# Tuning a minibinder against a molybdenum-binding protein

The target, a molybdenum-binding protein from Campylobacterales, or possibly one domain of it: MANQAEIIKQYLNENGKINCLDGFKLARKLNIDPGEIAELTKKYGIKIDNCELGVFGDNDFGERRDDIYEKLSLKADNEKKLECSVAWEVAQEFSLKKVGSTTKKSDIEVIYCQLGCFRRRIHHGSKS

The starting binder, 77 residues long: NLSYSEALREARRLAARFLRLLQDENSDPDEVWEAFEEMERFAEENDGDSEEFERIVDRTMYAFFLHEPDGYEFLLQ

The predicted pose of the binder on its target:
């Protein structure tokens, strides 16, 4: 418990939050499933920040690429919803930064955050 | 100064070292982490904006965070 809190503190950014990518690093360090990270950090009053796919935070994204958008659209459902994990799979063909720049600047709604920050719902609205 | 192809070859070598450590169940998690970061720093310092370097980093990151390393040796080709 005390050791866990000390480890978590090593991953805080300058705003006292944990960047999305660092959440995966933290899960690895703690040897837990990444999907448990948002719940864990919430216990400590710590928010996840700077989603790599642009759902929340202030990452500096580049230009949208139409070839990437076409690939993402083929994998999205008919409501333009796309699981975070599937977007990361597309990133293996391009790059995570370019995929995130494309999702950020498109009509694709990213769902099921791999860290557990937000999940697919029947209801309206996006979450951070 | 390394040429582009020499730098790319070195990035792949660092990624291969990282994947070997990741696959070894007895590896110290901190050593696995340090190997990943070493590869990232090298790619950033020697690549600039090359898509090939970005793919190496992203594929190793994918292996590290989401999938077991056994299926990722092709990342280094």
């Amino acid at each position: 418990m005390a050791n866990q809190a000390e480890i978590i503190k090593q991953y805080l950014n300058e705003n006292g939050k944990i960047n999305c990518l660092d959440g995966f690093k933290l899960a690895r360090k703690l040897n837990i499933d990444p999907g448990e990270i948002a719940e864990l950090t919430k216990k400590y009053g710590i928010k996840i920040d700077n989603c790599e796919l642009g759902v929340f935070g202030d990452n500096d994204f580049g230009e949208r690429r139409d070839d990437i958008y076409e690939k993402l659209s083929l994998k999205a459902d008919n409501e333009k919803k796309l699981e975070c994990s599937v977007a990361w799979e597309v990133a293996q063909e391009f790059s995570l930064k370019k995929v995130g720049s494309t999702t950020k600047k498109s009509d694709i709604e990213v769902i099921y955050c791999q860290l557990g920050c937000f999940r697919r719902r029947i209801h309206h609205g996006s979450k951070s | 100064n390394l040429s582009y192809s020499e730098a790319l070859r070195e990035a792949r070598r660092l990624a291969a070292r990282f994947l070997r450590l990741l696959q070894d169940e007895n590896s110290d998690p901190d050593e696995v982490w340090e190997a990943f970061e070493e590869m990232e720093r090298f790619a950033e310092e020697n690549d600039g904006d090359s898509e090939e370097f970005e793919r190496i980093v992203d594929r190793t990151m994918y292996a590290f965070f989401l999938h077991e390393p056994d299926g990722y040796e092709f990342l280094l080709q």

The site on the target is mostly helical, with one stretch from Leu21 to Lys29 and another from Trp88 to Lys98, along with nearby residues such as Tyr11, Arg65 and Gln114. Every structure and outcome here is a computer prediction, and none comes from an experiment. Mutations are always in the binder, and each variant is made from and compared with the current lead, the best design so far.

## Helix 3 and the neighboring helix 2

What does Met61Arg do in helix 3?

The starting binder has no reliable placement, so Met61 has no known partner. Computed binding goes up sharply, and this variant becomes the current lead. Arg61 rests against target Leu21, probably using its long hydrocarbon stem, though that contact alone hardly explains so large a change.

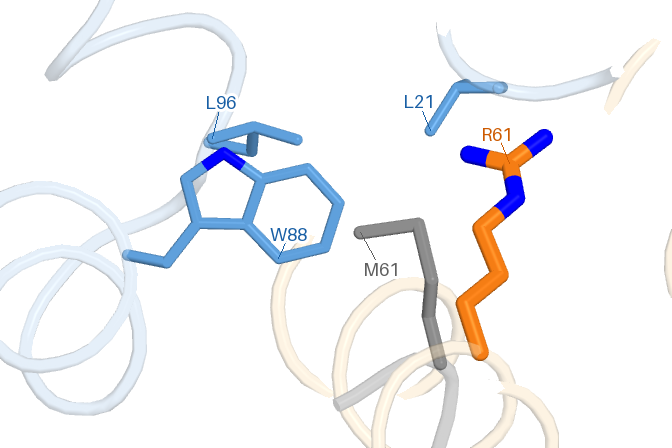
Met61Arg near target Leu21, Trp88 and Leu96, with the old side chain in gray, the new one in orange and target residues in blue. These views use one predicted model apiece and draw its polar contacts as dashes; the text goes by what most predictions agree on, which may be fewer bonds.

How does Glu54Ala fare?

Glu54 hydrogen-bonds to target Ser95, lies against Ser95 and Lys97, and forms salt bridges with Lys97 and Lys98. The mutation is expected to reduce affinity. Ala54 only grazes target Phe94 and Ser95, and contacts gained elsewhere apparently cannot replace a long polar side chain.

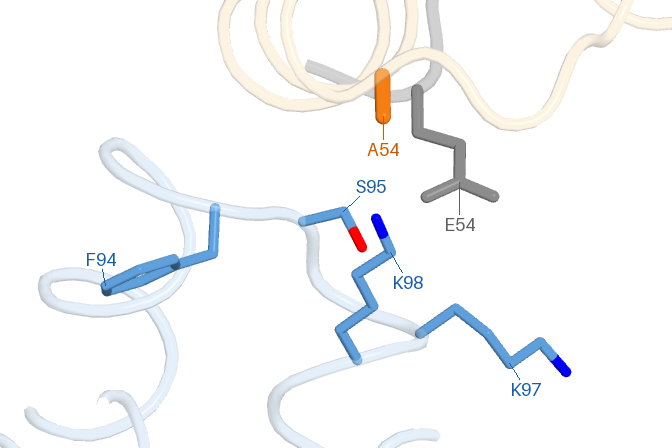
Glu54Ala with target Phe94, Ser95, Lys97 and Lys98.

What comes of Trp33Phe+Gly48Thr+Glu51Trp?

Trp33 lies against target Lys25, Arg28 and Lys29, while Gly48 brushes Lys97. Glu51 pairs with target Arg65 and touches Phe94. The predicted effect is negative. Phe33 keeps the same partners, Thr48 has no lasting contact, and Trp51 retains target Phe94 but loses the salt bridge. That loss may matter, but the mutations cannot be judged separately.

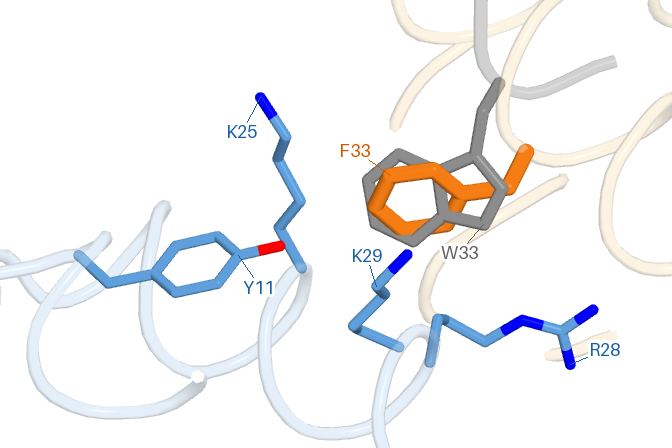
Trp33Phe with target Tyr11, Lys25, Arg28 and Lys29.

And Trp33Tyr on its own?

This replaces the indole ring that spans target Lys25, Arg28 and Lys29. The variant is disfavored by the calculation. Tyr33 gains a hydrogen bond to target Tyr11 but leaves Arg28, suggesting that broad coverage of these long basic side chains is worth more than the new bond.

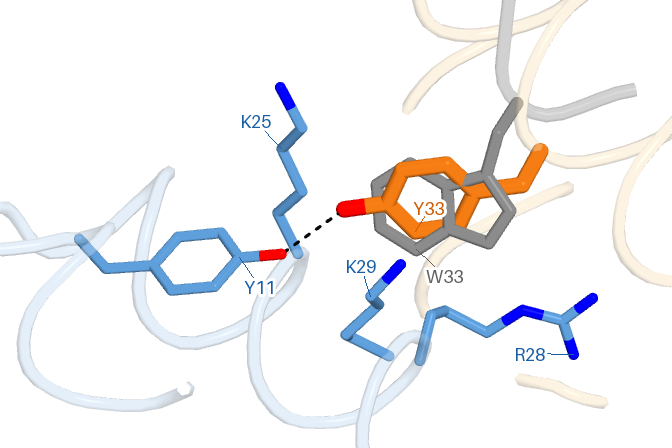
Trp33Tyr with target Tyr11, Lys25, Arg28 and Lys29.

## Along helix 3

What happens with Phe65Leu?

Phe65 sits against target Phe24 and Lys25. By the model, the variant is less likely to bind. Leu65 reaches the same residues, but binder Glu40, Glu51 and Glu54 each lose some packing. Perhaps the flat ring seats the whole binder better than a smaller, branched side chain.

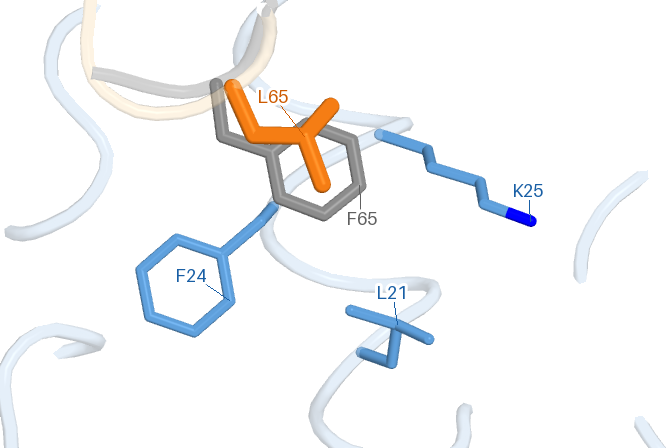
Phe65Leu with target Leu21, Phe24 and Lys25.

What about Phe64Asp, next door?

Phe64 leans on target Arg28 and hydrogen-bonds to it through the backbone. Computed binding goes down steeply, and the binder no longer has a dependable placement. Although aspartate could pair with arginine, the position seems to need the ring's packing surface more than a complementary charge.

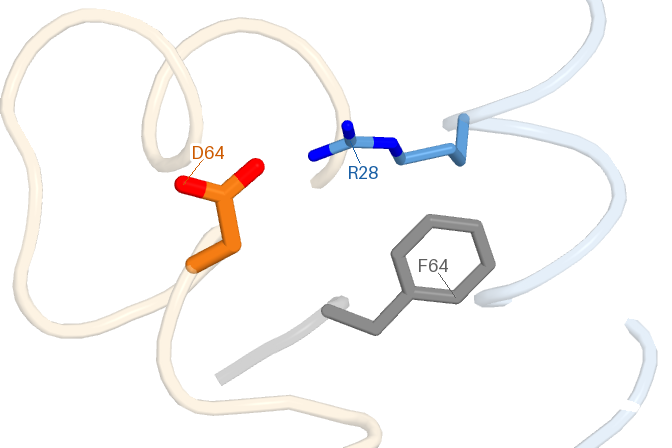
Phe64Asp, overlaid on the earlier design's pose, with target Arg28.

How does Glu54Thr do?

The glutamate again starts out engaging target Ser95, Lys97 and Lys98. The predicted effect is strongly negative, with no trustworthy bound arrangement. Threonine, like alanine, probably lacks the reach, and its branching close to the backbone may also unsettle the helix.

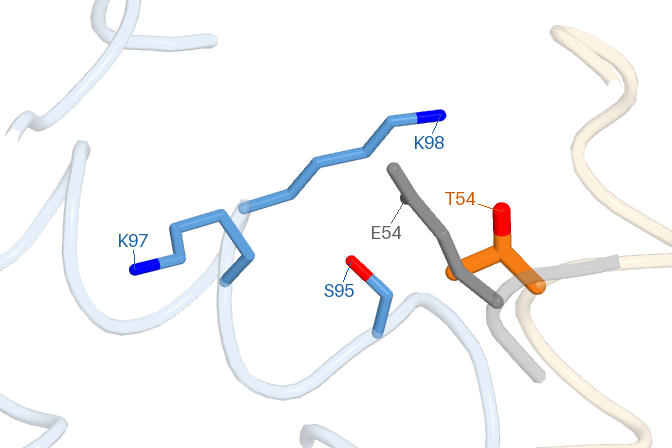
Glu54Thr with target Ser95, Lys97 and Lys98.

What does Leu66Phe bring?

Leu66 touches target Phe24. The mutation is expected to enhance affinity and is carried into the current lead. Phe66 reaches both Phe24 and Trp88 on the target, and binder His67 now settles against target Arg28. The larger ring likely bridges the aromatic residues in a way leucine cannot.

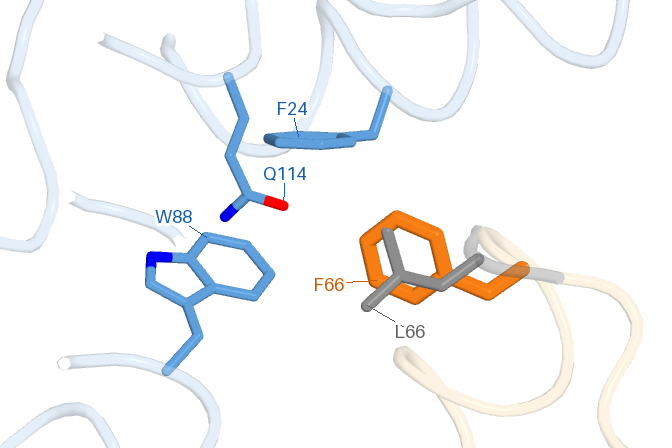
Leu66Phe with target Phe24, Trp88 and Gln114.

With Phe66 in place, how does Phe65Leu behave?

Phe65 now contacts target Leu21, Phe24, Lys25 and Trp88. The calculation strongly disfavors the variant. Leu65 loses target Leu21, binder Glu37 and Glu40 lose contacts with target Lys25, and binder Asp49 loses a backbone hydrogen bond with target Lys98. Both leucine variants suggest that this ring supports contacts well beyond its own.

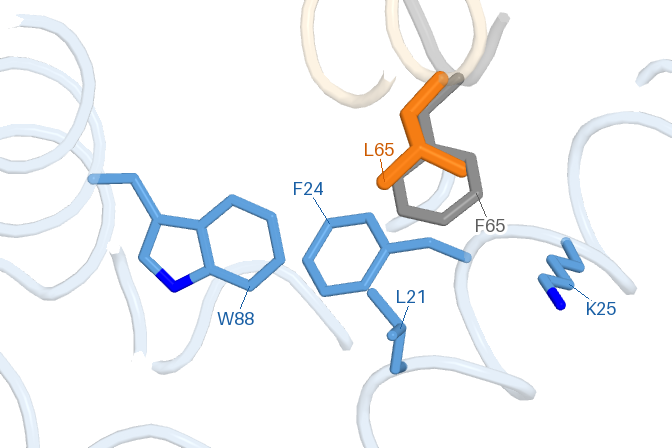
Phe65Leu with target Leu21, Phe24, Lys25 and Trp88.

## Around target Lys25 and Arg28

What is the effect of Pro29Ile+Glu37Asp+His67Asn?

Pro29 has no regular partner, Glu37 forms a salt bridge with target Lys25, and His67 hydrogen-bonds to and rests on target Arg28. Computed binding goes up, and all three mutations join the current lead. Asp37 and Asn67 preserve the old interactions, while Ile29 stays off the target. The contacts do not explain the gain, and no single mutation can be credited.

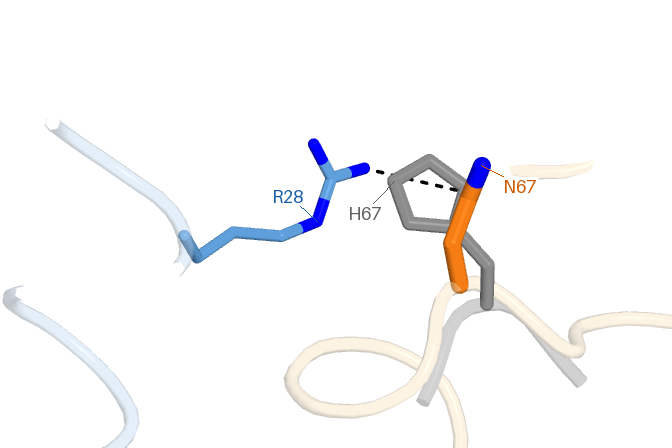
His67Asn with target Arg28.

How about Glu40Thr+Arg55Phe+Phe64Tyr?

Glu40 lies along target Lys25 and pairs with its charge, Arg55 rests on target Phe94 and Ser95, and Phe64 engages target Arg28. By the model, this variant is far less likely to bind, and its position on the target becomes uncertain. Threonine cannot keep the salt bridge, but any of the mutations could be responsible.

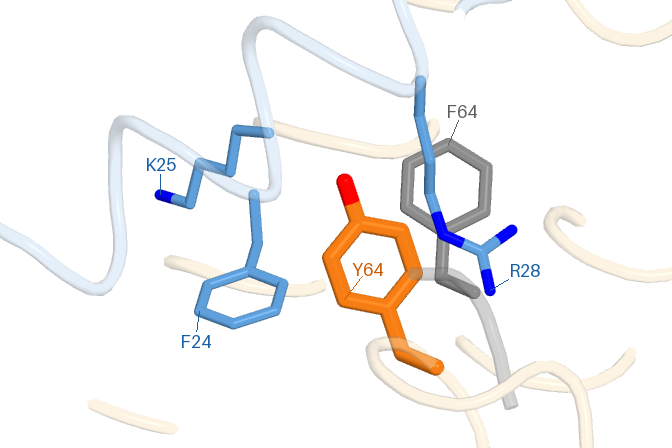
Phe64Tyr with target Phe24, Lys25 and Arg28.

What does Leu22Phe do in helix 1?

Leu22 only skims target Arg28. Predicted affinity is essentially unchanged, so the current lead stays. Phe22 gets no better hold, and binder Tyr72 loses its hydrogen bond to target Gln92. The position is probably too peripheral for added bulk to help.

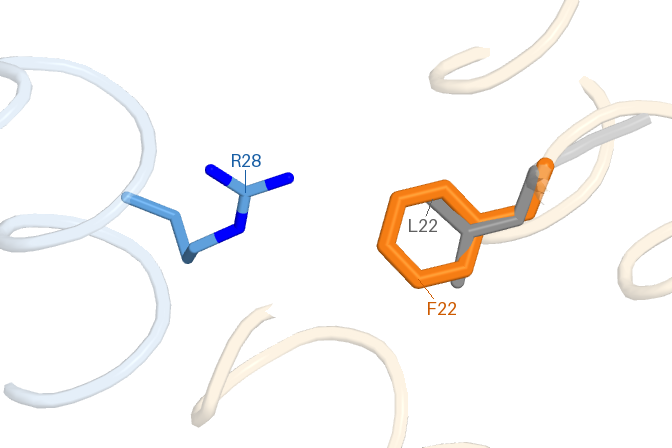
Leu22Phe with target Arg28.

What follows from Arg55Gln+Arg61Lys+Phe64Thr?

Arg55 contacts target Phe94 and Ser95, Arg61 contacts Leu21, and Phe64 contacts Arg28. The combination is expected to reduce affinity greatly. Gln55 loses steady contact, and Thr64 keeps the backbone hydrogen bond but not the packing. Lys61 stays on target Leu21 and adds a salt bridge to target Glu52. Lost packing may outweigh that gain, which would fit the Phe64Asp result, though the cause is not isolated.

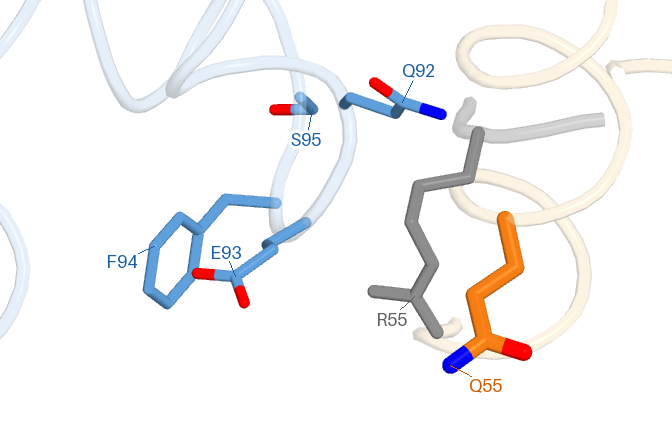
Arg55Gln with target Gln92, Glu93, Phe94 and Ser95.

What about Phe36Leu in helix 2?

Phe36 presses against target Lys25. The predicted effect is negative. Leu36 scarcely reaches that lysine, binder Asp37 loses its salt bridge to it, and binder Trp33 slips off target Arg28 and Lys29. Some new contacts appear nearby, but the ring seems to help hold helix 2 in a better position.

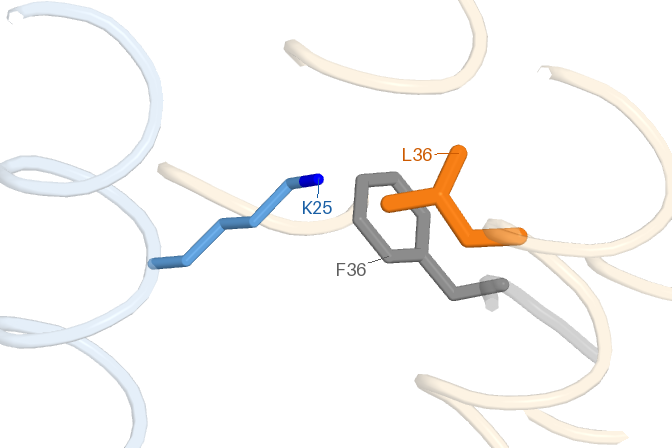
Phe36Leu with target Lys25.

## Helix 4 and the face toward target residues 88 to 98

How does Phe74Tyr fare?

Phe74, in helix 4, has no consistent target contact. Computed binding stays about level, and the mutation is not kept. Tyr74 also stays clear of the target, so its hydroxyl presumably has little to offer. Binder Tyr72 again loses its bond to target Gln92, apparently at little cost.

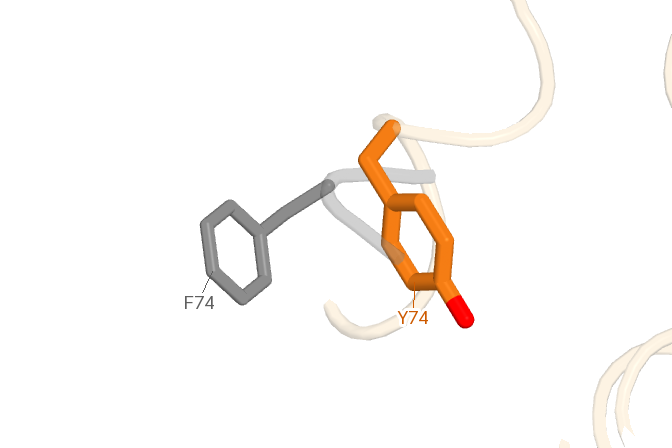
Phe74Tyr, with no target residue close enough to be drawn.

What comes of Asp49Glu+Glu51Met+Phe65Glu?

Asp49 pairs with target Lys98, Glu51 pairs with target Arg65 and touches Phe94, and Phe65 covers target Leu21, Phe24 and Lys25. Computed binding goes down drastically, leaving no credible placement. Putting a charge on that largely nonpolar patch is a plausible cause, given the Phe65Leu results, but removing the acid at position 51 may also contribute.

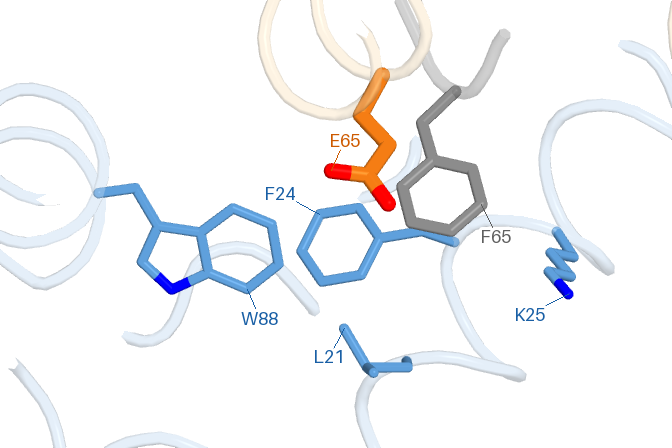
Phe65Glu with target Leu21, Phe24, Lys25 and Trp88.

What happens with Glu54Gln?

In the current lead, Glu54 hydrogen-bonds to target Ser95, touches Ser95 and Lys97, and pairs with Lys98. The calculation shows no real preference, and glutamate stays. Gln54 gives up the lysines but keeps both packing and hydrogen bonding at Ser95, while binder Glu51 picks up contact with target Lys98. Set beside the alanine and threonine variants, this suggests that length and hydrogen bonding matter more here than charge.

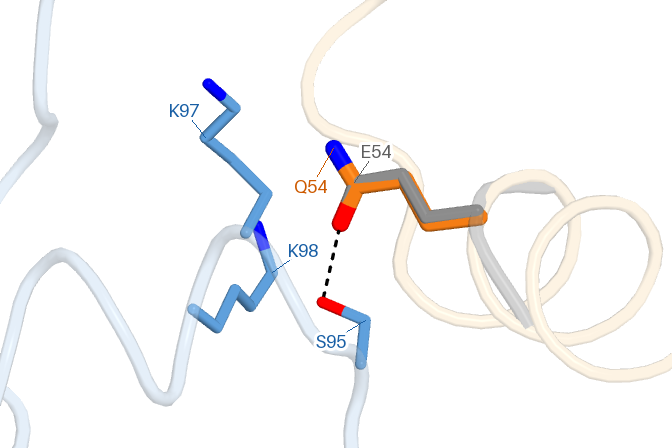
Glu54Gln with target Ser95, Lys97 and Lys98.

How does Glu51Gln+Arg55Trp+Tyr62Phe do?

Glu51 engages target Arg65 and Phe94, Arg55 rests on target Phe94 and Ser95, and Tyr62 lies against target Trp88 and Gln92. By the model, the variant is less likely to bind. Gln51 trades the salt bridge for a hydrogen bond and moves from target Phe94 to Lys98. Trp55 gives up its packing and bonds to the backbone of target Gln92, while Phe62 adds target Ala91. Leaving Phe94 may be costly, but the individual effects are unknown.

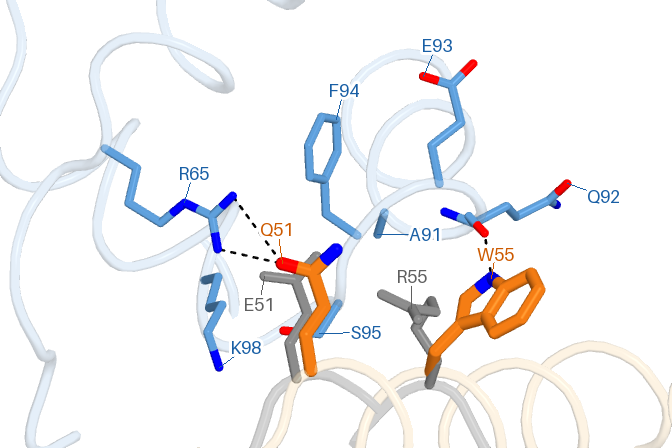
Glu51Gln and Arg55Trp with target Arg65, Phe94, Ser95, Lys98 and neighboring residues.

## The whole interface

The best design overall carries Pro29Ile+Glu37Asp+Met61Arg+Leu66Phe+His67Asn. It is predicted to bind far better than the start, and its interface is modelled with confidence.

Its sequence: NLSYSEALREARRLAARFLRLLQDENSDIDEVWEAFDEMERFAEENDGDSEEFERIVDRTRYAFFFNEPDGYEFLLQ

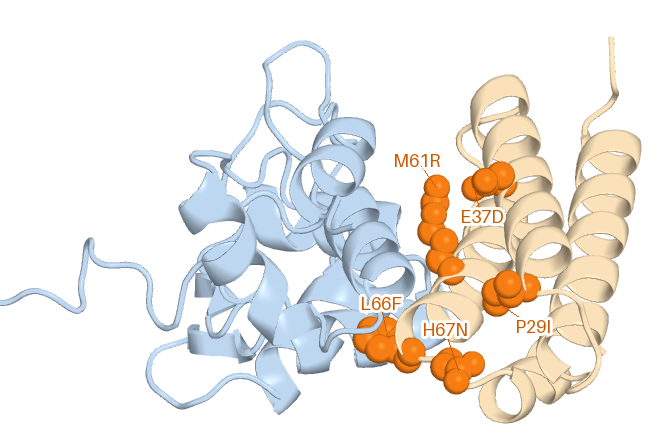
The final complex, with the target in pale blue, the binder in pale orange and side chains that differ from the start as orange spheres.

The predictions favor an aromatic core on helix 3. Binder Phe65 covers target Leu21, Phe24 and Lys25, Phe66 bridges Phe24 and Trp88, and Phe64 lies on Arg28. Beside them, binder Arg61 rests on target Leu21 and is strongly preferred to methionine. On helix 2, the calculations favor large rings against the stems of basic residues, with binder Trp33 across target Lys25, Arg28 and Lys29, and Phe36 on Lys25.

Around this core, binder position 54 does best with a long polar side chain that reaches target Ser95, either glutamate or glutamine. Binder Asp37 and Glu40 pair with target Lys25, Asp49 with Lys98, and Glu51 with Arg65, while binder Arg55 rests on target Phe94 and Ser95. These residues are changed only in combinations, so their individual worth is less certain.

The predictions argue against shrinking the rings at binder positions 33, 36 and 65, replacing Phe64 with an acid, or shortening position 54, and they show no gain from added bulk at the outlying positions 22 and 74. Although this site is rich in lysine and arginine, the calculations favor a binder that packs aromatic surface against those side chains as well as matching their charge.